# Mutating a minibinder against a DNA-binding protein

A tryptophan stood out on the target, a DNA-binding protein: the starting minibinder both packed against it and hydrogen-bonded to its backbone. All structures here, and all gains, losses and neutral effects, were computed rather than measured.

Target sequence: MEGNLPPIDLLNAPPVMPWRQFADWIRMNDEHDVVWGWIRNGYIPSHKVGKYVMVNVALLVKQLMEKEWDS

Starting binder: SLKEELKSLKRALKVAEKNLEEAKKLKNRSEKLQILKQMLIIFYLMPNISKEIVELADKAAKAGDENIDKSIEEIIKEIKKEIKEVEKKINQ

A model of the two together, with the target as the first chain:
């Protein structure tokens, strides 16, 4: 059984973006500290480019759509 | 904890309400669907969001529902229902 990749291109978003831009993009504008916590704890794939922390949105979307939901 | 669950649900509600307002500003279904797909990302990240809410949003996003605004409104209604249930448990 093959699932379609959730296409990042259908999200009309850059595949990598600064973490504050990502927080605004997901409508967490008033909750940047929560988003930073997710990044620090490793829930959101990110990497440094110089001093800037960049969210790998393309990888995040792929991981979330492939993740089996365990509650 | 129930208080952490409530915080996550209220956060989800705020996100969904903001996304409904953005969706209403758009004229075509394809753009509205992008909003719904963005909202789904945050629901997958939230630790206390029920499987029912995530599945409702995922189903709407995959089906390309004819009325995206109504789909988001239904998701908001479900989140509000879960908030009331958690608040009831806290006040017992």
């Amino acid at each position: 059984m093959e699932g379609n990749l959730p296409p990042i291109d259908l999200l009309n978003a850059p595949p990598v973006m600064p973490w504050r831009q990502f927080a605004d993009w997901i409508r967490m504008n008033d909750e940047h500290d929560v988003v930073w916590g997710w990044i620090r704890n490793g829930y959101i794939p990110s990497h440094k480019v110089g001093k800037y922390v960049m969210v790998n949105v393309a990888l995040l979307v792929k991981q979330l759509m492939e993740k089996e939901w365990d509650s | 904890s129930l208080k952490e669950e409530l915080k996550s649900l209220k956060r989800a509600l705020k996100v969904a309400e903001k996304n409904l307002e953005e969706a209403k500003k758009l004229k075509n279904r394809s753009e509205k669907l992008q909003i719904l797909k963005q909202m789904l990302i945050i629901f997958y990240l939230m630790p206390n969001i029920s499987k029912e809410i995530v599945e409702l949003a995922d189903k709407a996003a995959k089906a390309g529902d004819e009325n995206i605004d109504k789909s988001i409104e239904e998701i908001i209604k479900e989140i509000k229902k879960e908030i009331k249930e958690v608040e009831k448990k806290i006040n017992q």

That tryptophan, W25, shared a nonpolar surface with target L11, W38 and L64, which the binder's second helix covered. The first helix faced target R27 and D30, and the third met target W69. Each mutant was compared with the baseline, the best design up to that point.

## N to S at position 19

Binder N19, in the first helix, hydrogen-bonded to target R27. In this model, serine appeared to leave binding no better or worse, and the baseline stayed. The shorter side chain hardly reached R27, so that bond was probably dispensable.

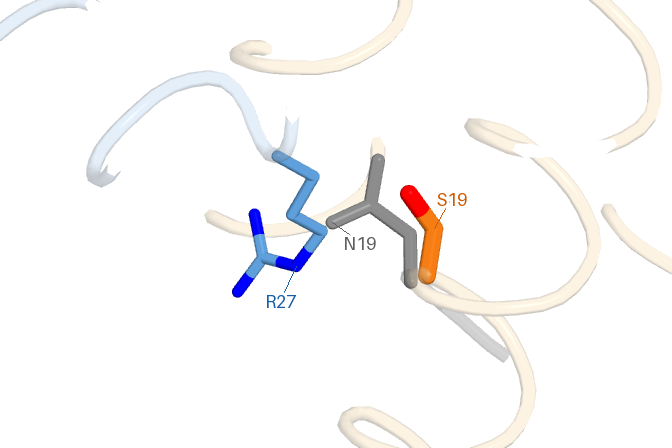
N to S at position 19 beside target R27, with the old side chain gray, the new one orange and target residues blue. Here and below, any dashes link polar atoms that lie close in one sampled model; the description keeps to bonds found in a majority of the models.

## Q to R at position 34, L to G at position 45

In the second helix, binder Q34 lay against target L10 and L11 and bonded to the L10 backbone, while binder L45 packed against target W38 and I44. The predicted effect was unfavorable, and the pair was dropped. The mutant could not be docked reliably. Either a charge beside leucines or a cavity left by glycine could have been responsible.

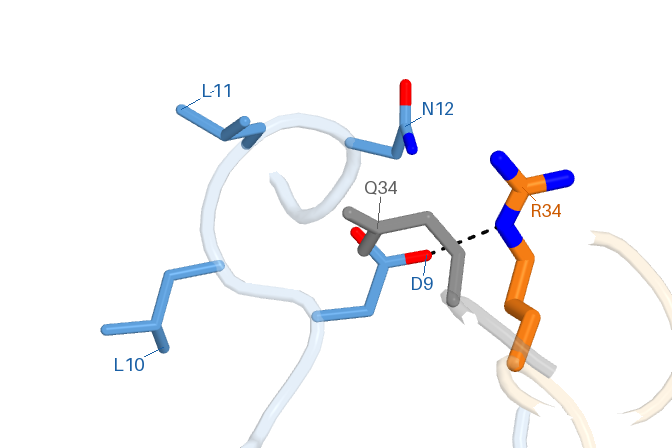
Q to R at position 34, with target D9, L10, L11 and N12.

## I to K at position 41

Binder I41, in the second helix, rested on target W25 and L64. With lysine there, the modelled complex weakened, so isoleucine stayed. No dependable binding arrangement emerged, plausibly because burying a charge among nonpolar side chains is costly.

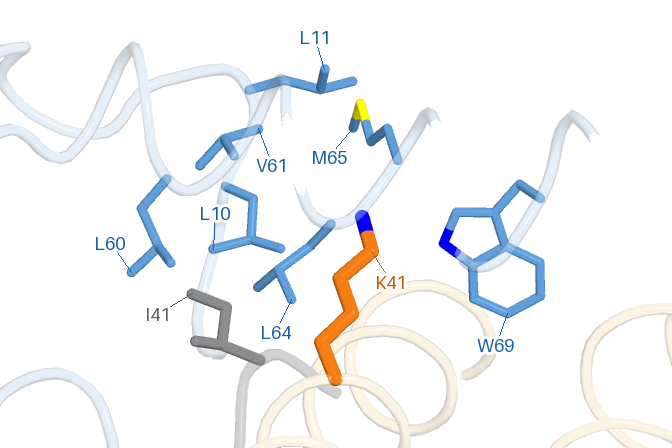
I to K at position 41, with target residues including L10, L11, L60 and L64.

## I to T at position 41, L to F at position 45

These binder residues together covered target W25, L64, W38 and I44. The mutant was predicted to grip less firmly than the baseline and was discarded. Its placement was uncertain. Threonine offers less nonpolar surface and phenylalanine needs more room, but the two effects could not be separated.

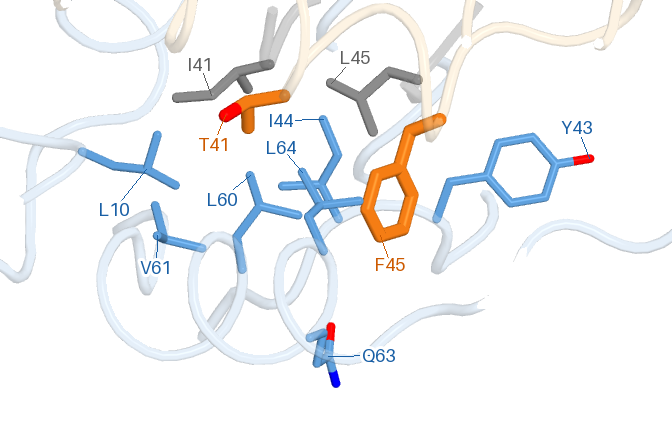
I to T at position 41 and L to F at position 45, with target residues including Y43, I44, L60 and L64.

## R to L at position 11, K to R at position 18

In the first helix, binder R11 leaned on target M28 and V34, and binder K18 formed a salt bridge with target D30. In this model, the pair appeared to improve binding greatly, and it became the baseline.

Binder L11 packed against target E31 and V34, while R18 bonded to the target's R27 backbone and paired with E31. Binder I35 and Q38 gained contacts with R27, although N19 lost its bond there and Q34 left target L10. Leucine probably suited the nonpolar valine, and arginine's branched tip can serve several acceptors, but neither mutation was tested alone.

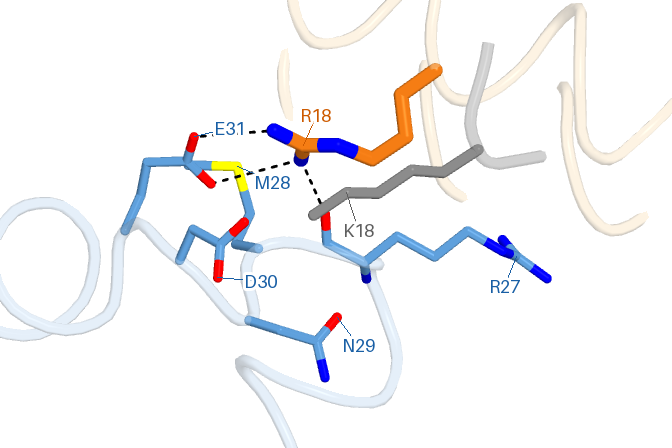
K to R at position 18, with target R27, M28, D30 and E31.

## Q to L at position 34, D to S at position 58

Binder Q34 now touched target L11 and bonded to its backbone, while binder D58, in the third helix, had no stable partner. The computed effect was favorable, and both mutations were carried forward.

Binder L34 kept the packing on target L11, and S58 hydrogen-bonded to target N4. Binder I41 also reached target L5, and the binder's Y44 backbone bonded to target K67. A better nonpolar match, a hold on the target's N-terminal loop, or both may have helped.

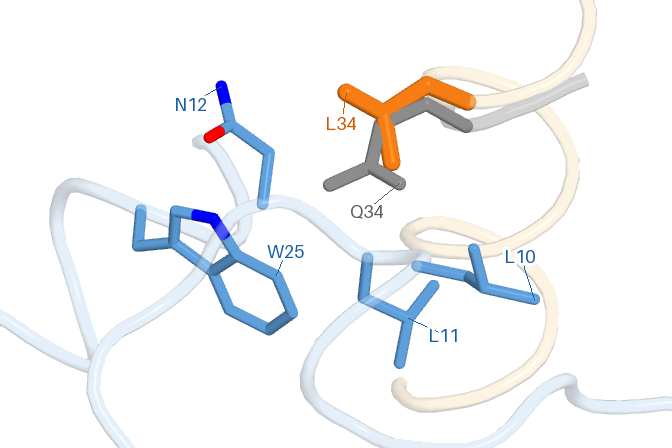
Q to L at position 34, with target L10, L11, N12 and W25.

## R to W at position 18, I to N at position 35

Binder R18 engaged target E31 and the R27 backbone, and binder I35, in the second helix, packed against R27. Owing to these mutations, the predicted complex weakened sharply, and neither was kept. The model found no convincing fit. Tryptophan cannot form a salt bridge, and asparagine offers little nonpolar packing, so either may have hurt.

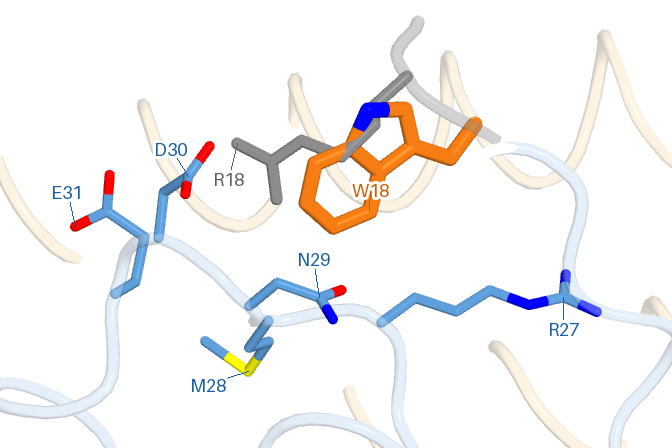
R to W at position 18, with target R27, M28, D30 and E31.

## I to L at position 49, V to I at position 54

Binder I49, in a loop, grazed target W69, and V54, in the third helix, packed against it. The mutant was expected to hold far less firmly and was set aside. The binder shifted, neither new residue kept a stable contact, and packing on target L5, P6 and V34 was lost. Side-chain shape here may have mattered for seating the whole binder.

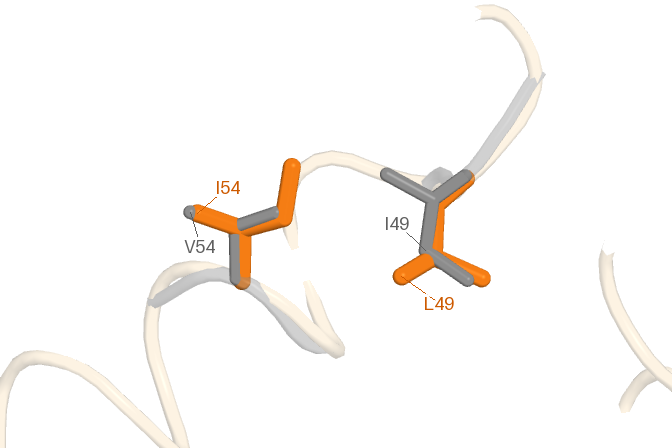
I to L at position 49 and V to I at position 54, with the old binder laid onto the new pose and no target residue near enough to draw.

## N to D at position 19

Binder N19's intermittent hydrogen bond to target R27 was present in this comparison. In the model, aspartate appeared to worsen binding, so asparagine stayed. It formed a salt bridge with R27, and binder Y44 gained target E68, but binder Y44, K51 and V54 all lost target W69. Those losses may have outweighed the new charge pair, though why they arose so far away was unclear.

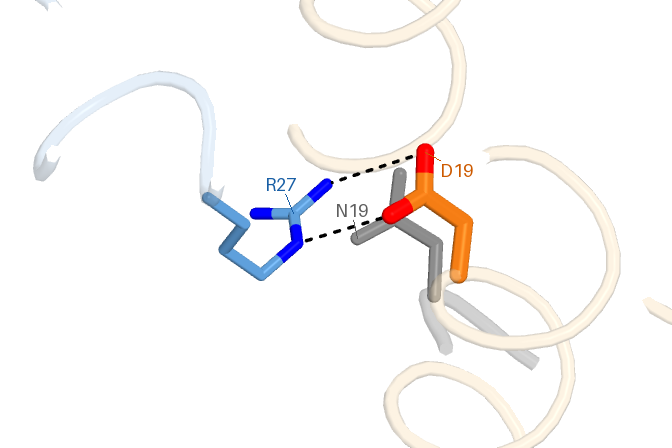
N to D at position 19, with target R27.

## S to E at position 58

Binder S58 touched and hydrogen-bonded to target N4. Glutamate's predicted effect was strongly unfavorable, and it was rejected. It bonded to target W69 instead, and the binder shifted, gaining target P7 but losing packing on L5, P6 and R27. Since aspartate had occupied this position earlier, glutamate's longer reach seemed a likelier cause than charge alone.

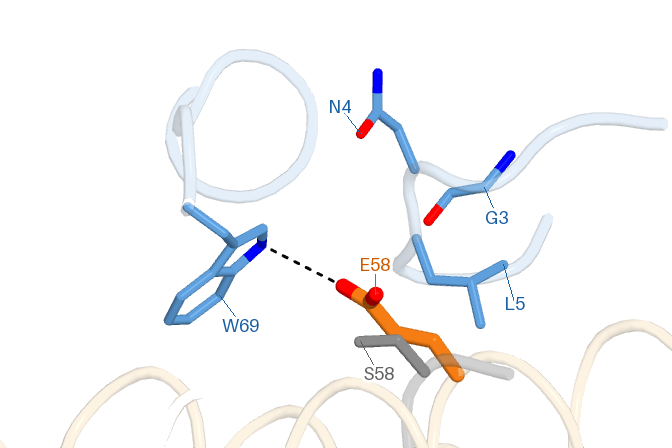
S to E at position 58, with target G3, N4, L5 and W69.

## E to Y at position 22

Binder E22, in the first helix, lay against target R27. With tyrosine, the computed complex weakened, and the baseline stood. The ring still touched R27, but the binder moved, I41 lost target L5, and Y44 lost target K67 and W69. The extra bulk may have tilted it.

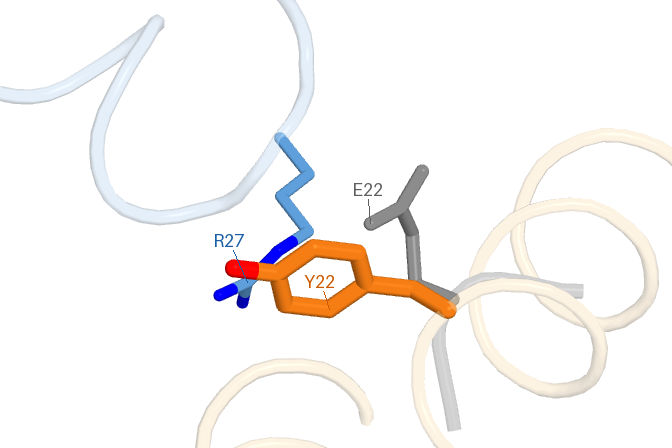
E to Y at position 22, with target R27.

## M to F at position 46

Binder M46, in the loop after the second helix, packed against target W38. The mutant was predicted to grip much less firmly, so methionine stayed. Phenylalanine touched both W38 and M28, but binder I35, I41 and I42 lost target R27, W25 and M28, respectively. The rigid ring probably pried the helix away where flexible methionine had fitted.

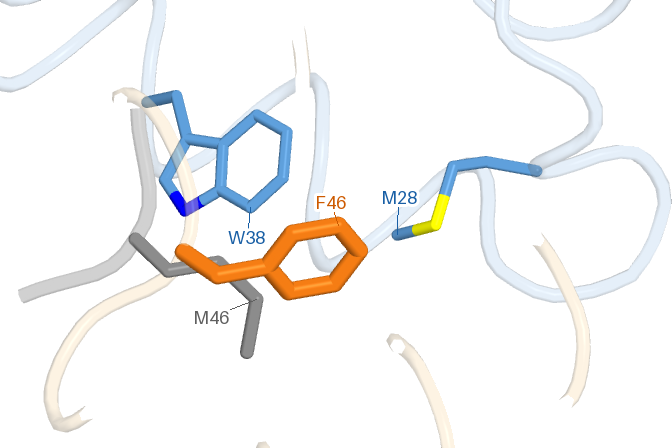
M to F at position 46, with target M28 and W38.

## K to Y at position 37, S to D at position 58

Binder K37, in the second helix, rested on target P6 and L11, and binder S58 bonded to target N4. In this model, binding appeared essentially unchanged, and the baseline was retained. Y37 covered the same residues, D58 had no lasting partner, and binder I41 lost target L5. The N4 bond may have been worth little, or tyrosine may have offset its loss.

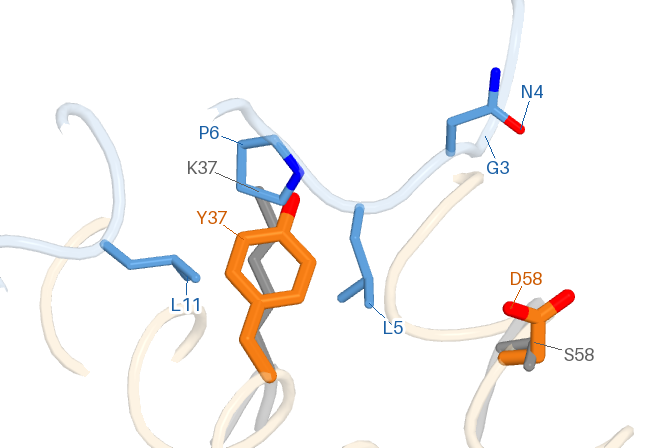
K to Y at position 37 and S to D at position 58, with target N4, L5, P6 and L11.

## Q to E at position 38, I to R at position 42

In the second helix, binder Q38 packed against target W25 and bonded to its backbone and to R27, while binder I42 touched target I26 and M28. The computed effect was severely unfavorable, and both mutations were dropped. No trustworthy complex was obtained. Glutamate lacks glutamine's hydrogen-bond donor, and arginine brought charge to a nonpolar patch; either could explain the result.

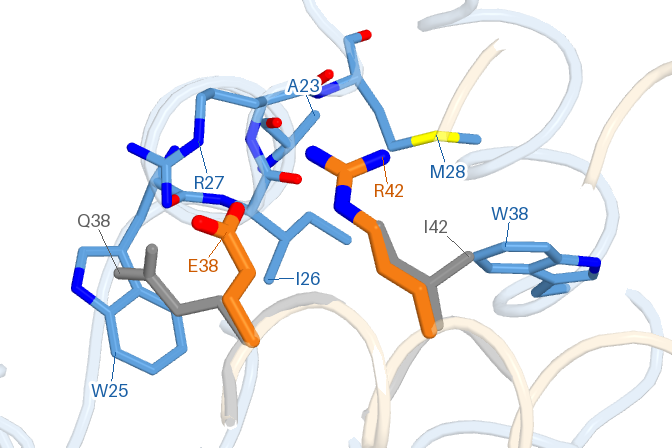
Q to E at position 38 and I to R at position 42, laid onto the earlier design's pose, with target residues including W25, I26, R27 and M28.

## R to Y at position 18, Q to Y at position 38

Both binder residues hydrogen-bonded to target R27, with R18 also engaging target E31 and Q38 target W25. Owing to the two tyrosines, the modelled complex weakened greatly, and the baseline was unchanged. The binder's position was left unresolved. The rings presumably could not reproduce this polar network, though their separate costs were unknown.

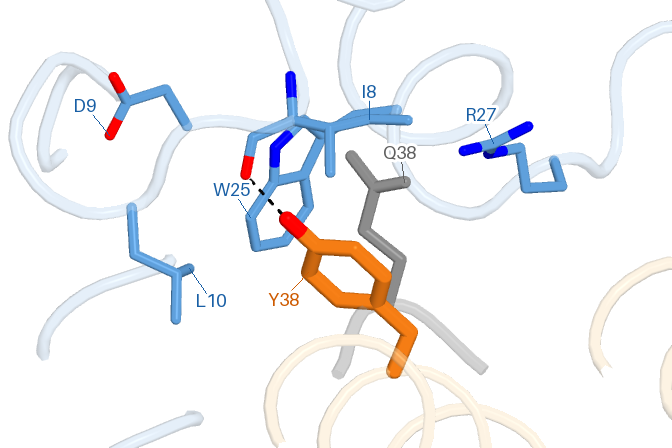
Q to Y at position 38, with target residues including L10, W25 and R27.

## I to V at position 42

Binder I42 packed against target I26 and M28. Valine yielded a binder predicted to grip more firmly, and it became the baseline. V42 kept both contacts, and binder R18 added a salt bridge with target D30. Losing one carbon while staying nonpolar may have let the helices settle more closely.

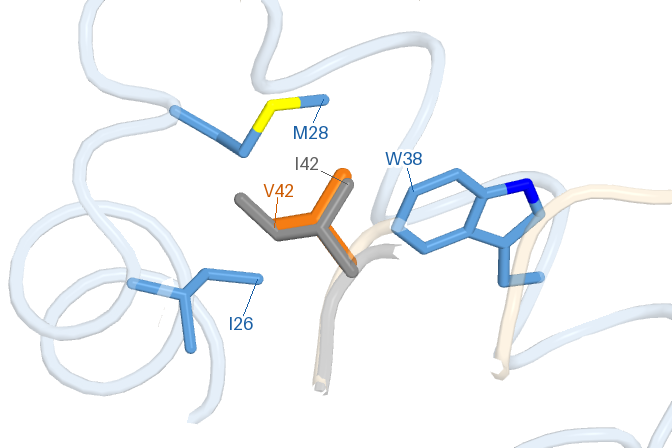
I to V at position 42, with target I26, M28 and W38.

## What the predictions favored

The best design carried L11, R18, L34, V42 and S58. Its interface was modelled with confidence, and its predicted binding was far better than the starting binder's.

Final binder: SLKEELKSLKLALKVAERNLEEAKKLKNRSEKLLILKQMLIVFYLMPNISKEIVELASKAAKAGDENIDKSIEEIIKEIKKEIKEVEKKINQ

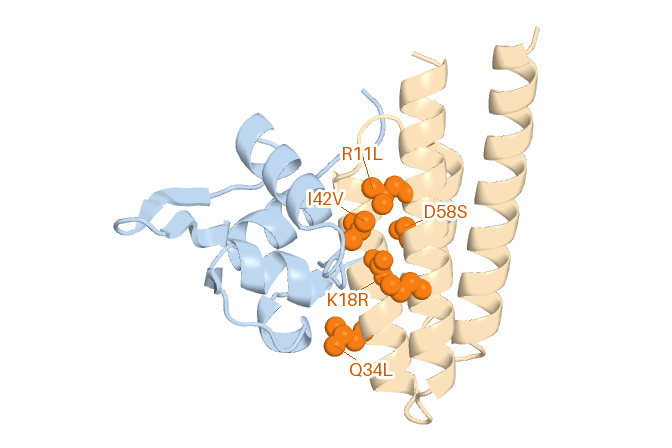
The final complex, with the target pale blue, the binder pale orange and side chains that differ from the start as orange spheres.

The predictions favored a nonpolar core of moderate-sized side chains: binder I41 on target L5, W25 and L64, V42 on target I26 and M28, and L45 and M46 on target W38. At the edges, binder L11 met target V34, L34 met target L11, and Y44, K51 and V54 covered target W69.

Polar contacts were favored around target R27. Binder R18 bonded to its backbone and paired with target D30 and E31, while Q38 linked it to the target's W25 backbone. Support for these two positions came only from double mutants. Binder position 37 appeared to accept lysine or tyrosine, and position 58 a short polar residue.

The predictions argued against lysine at binder position 41, aromatic bulk at 22 or 46, aspartate at 19 and glutamate at 58. Above all, they disfavored a new local contact that came at the cost of packing elsewhere.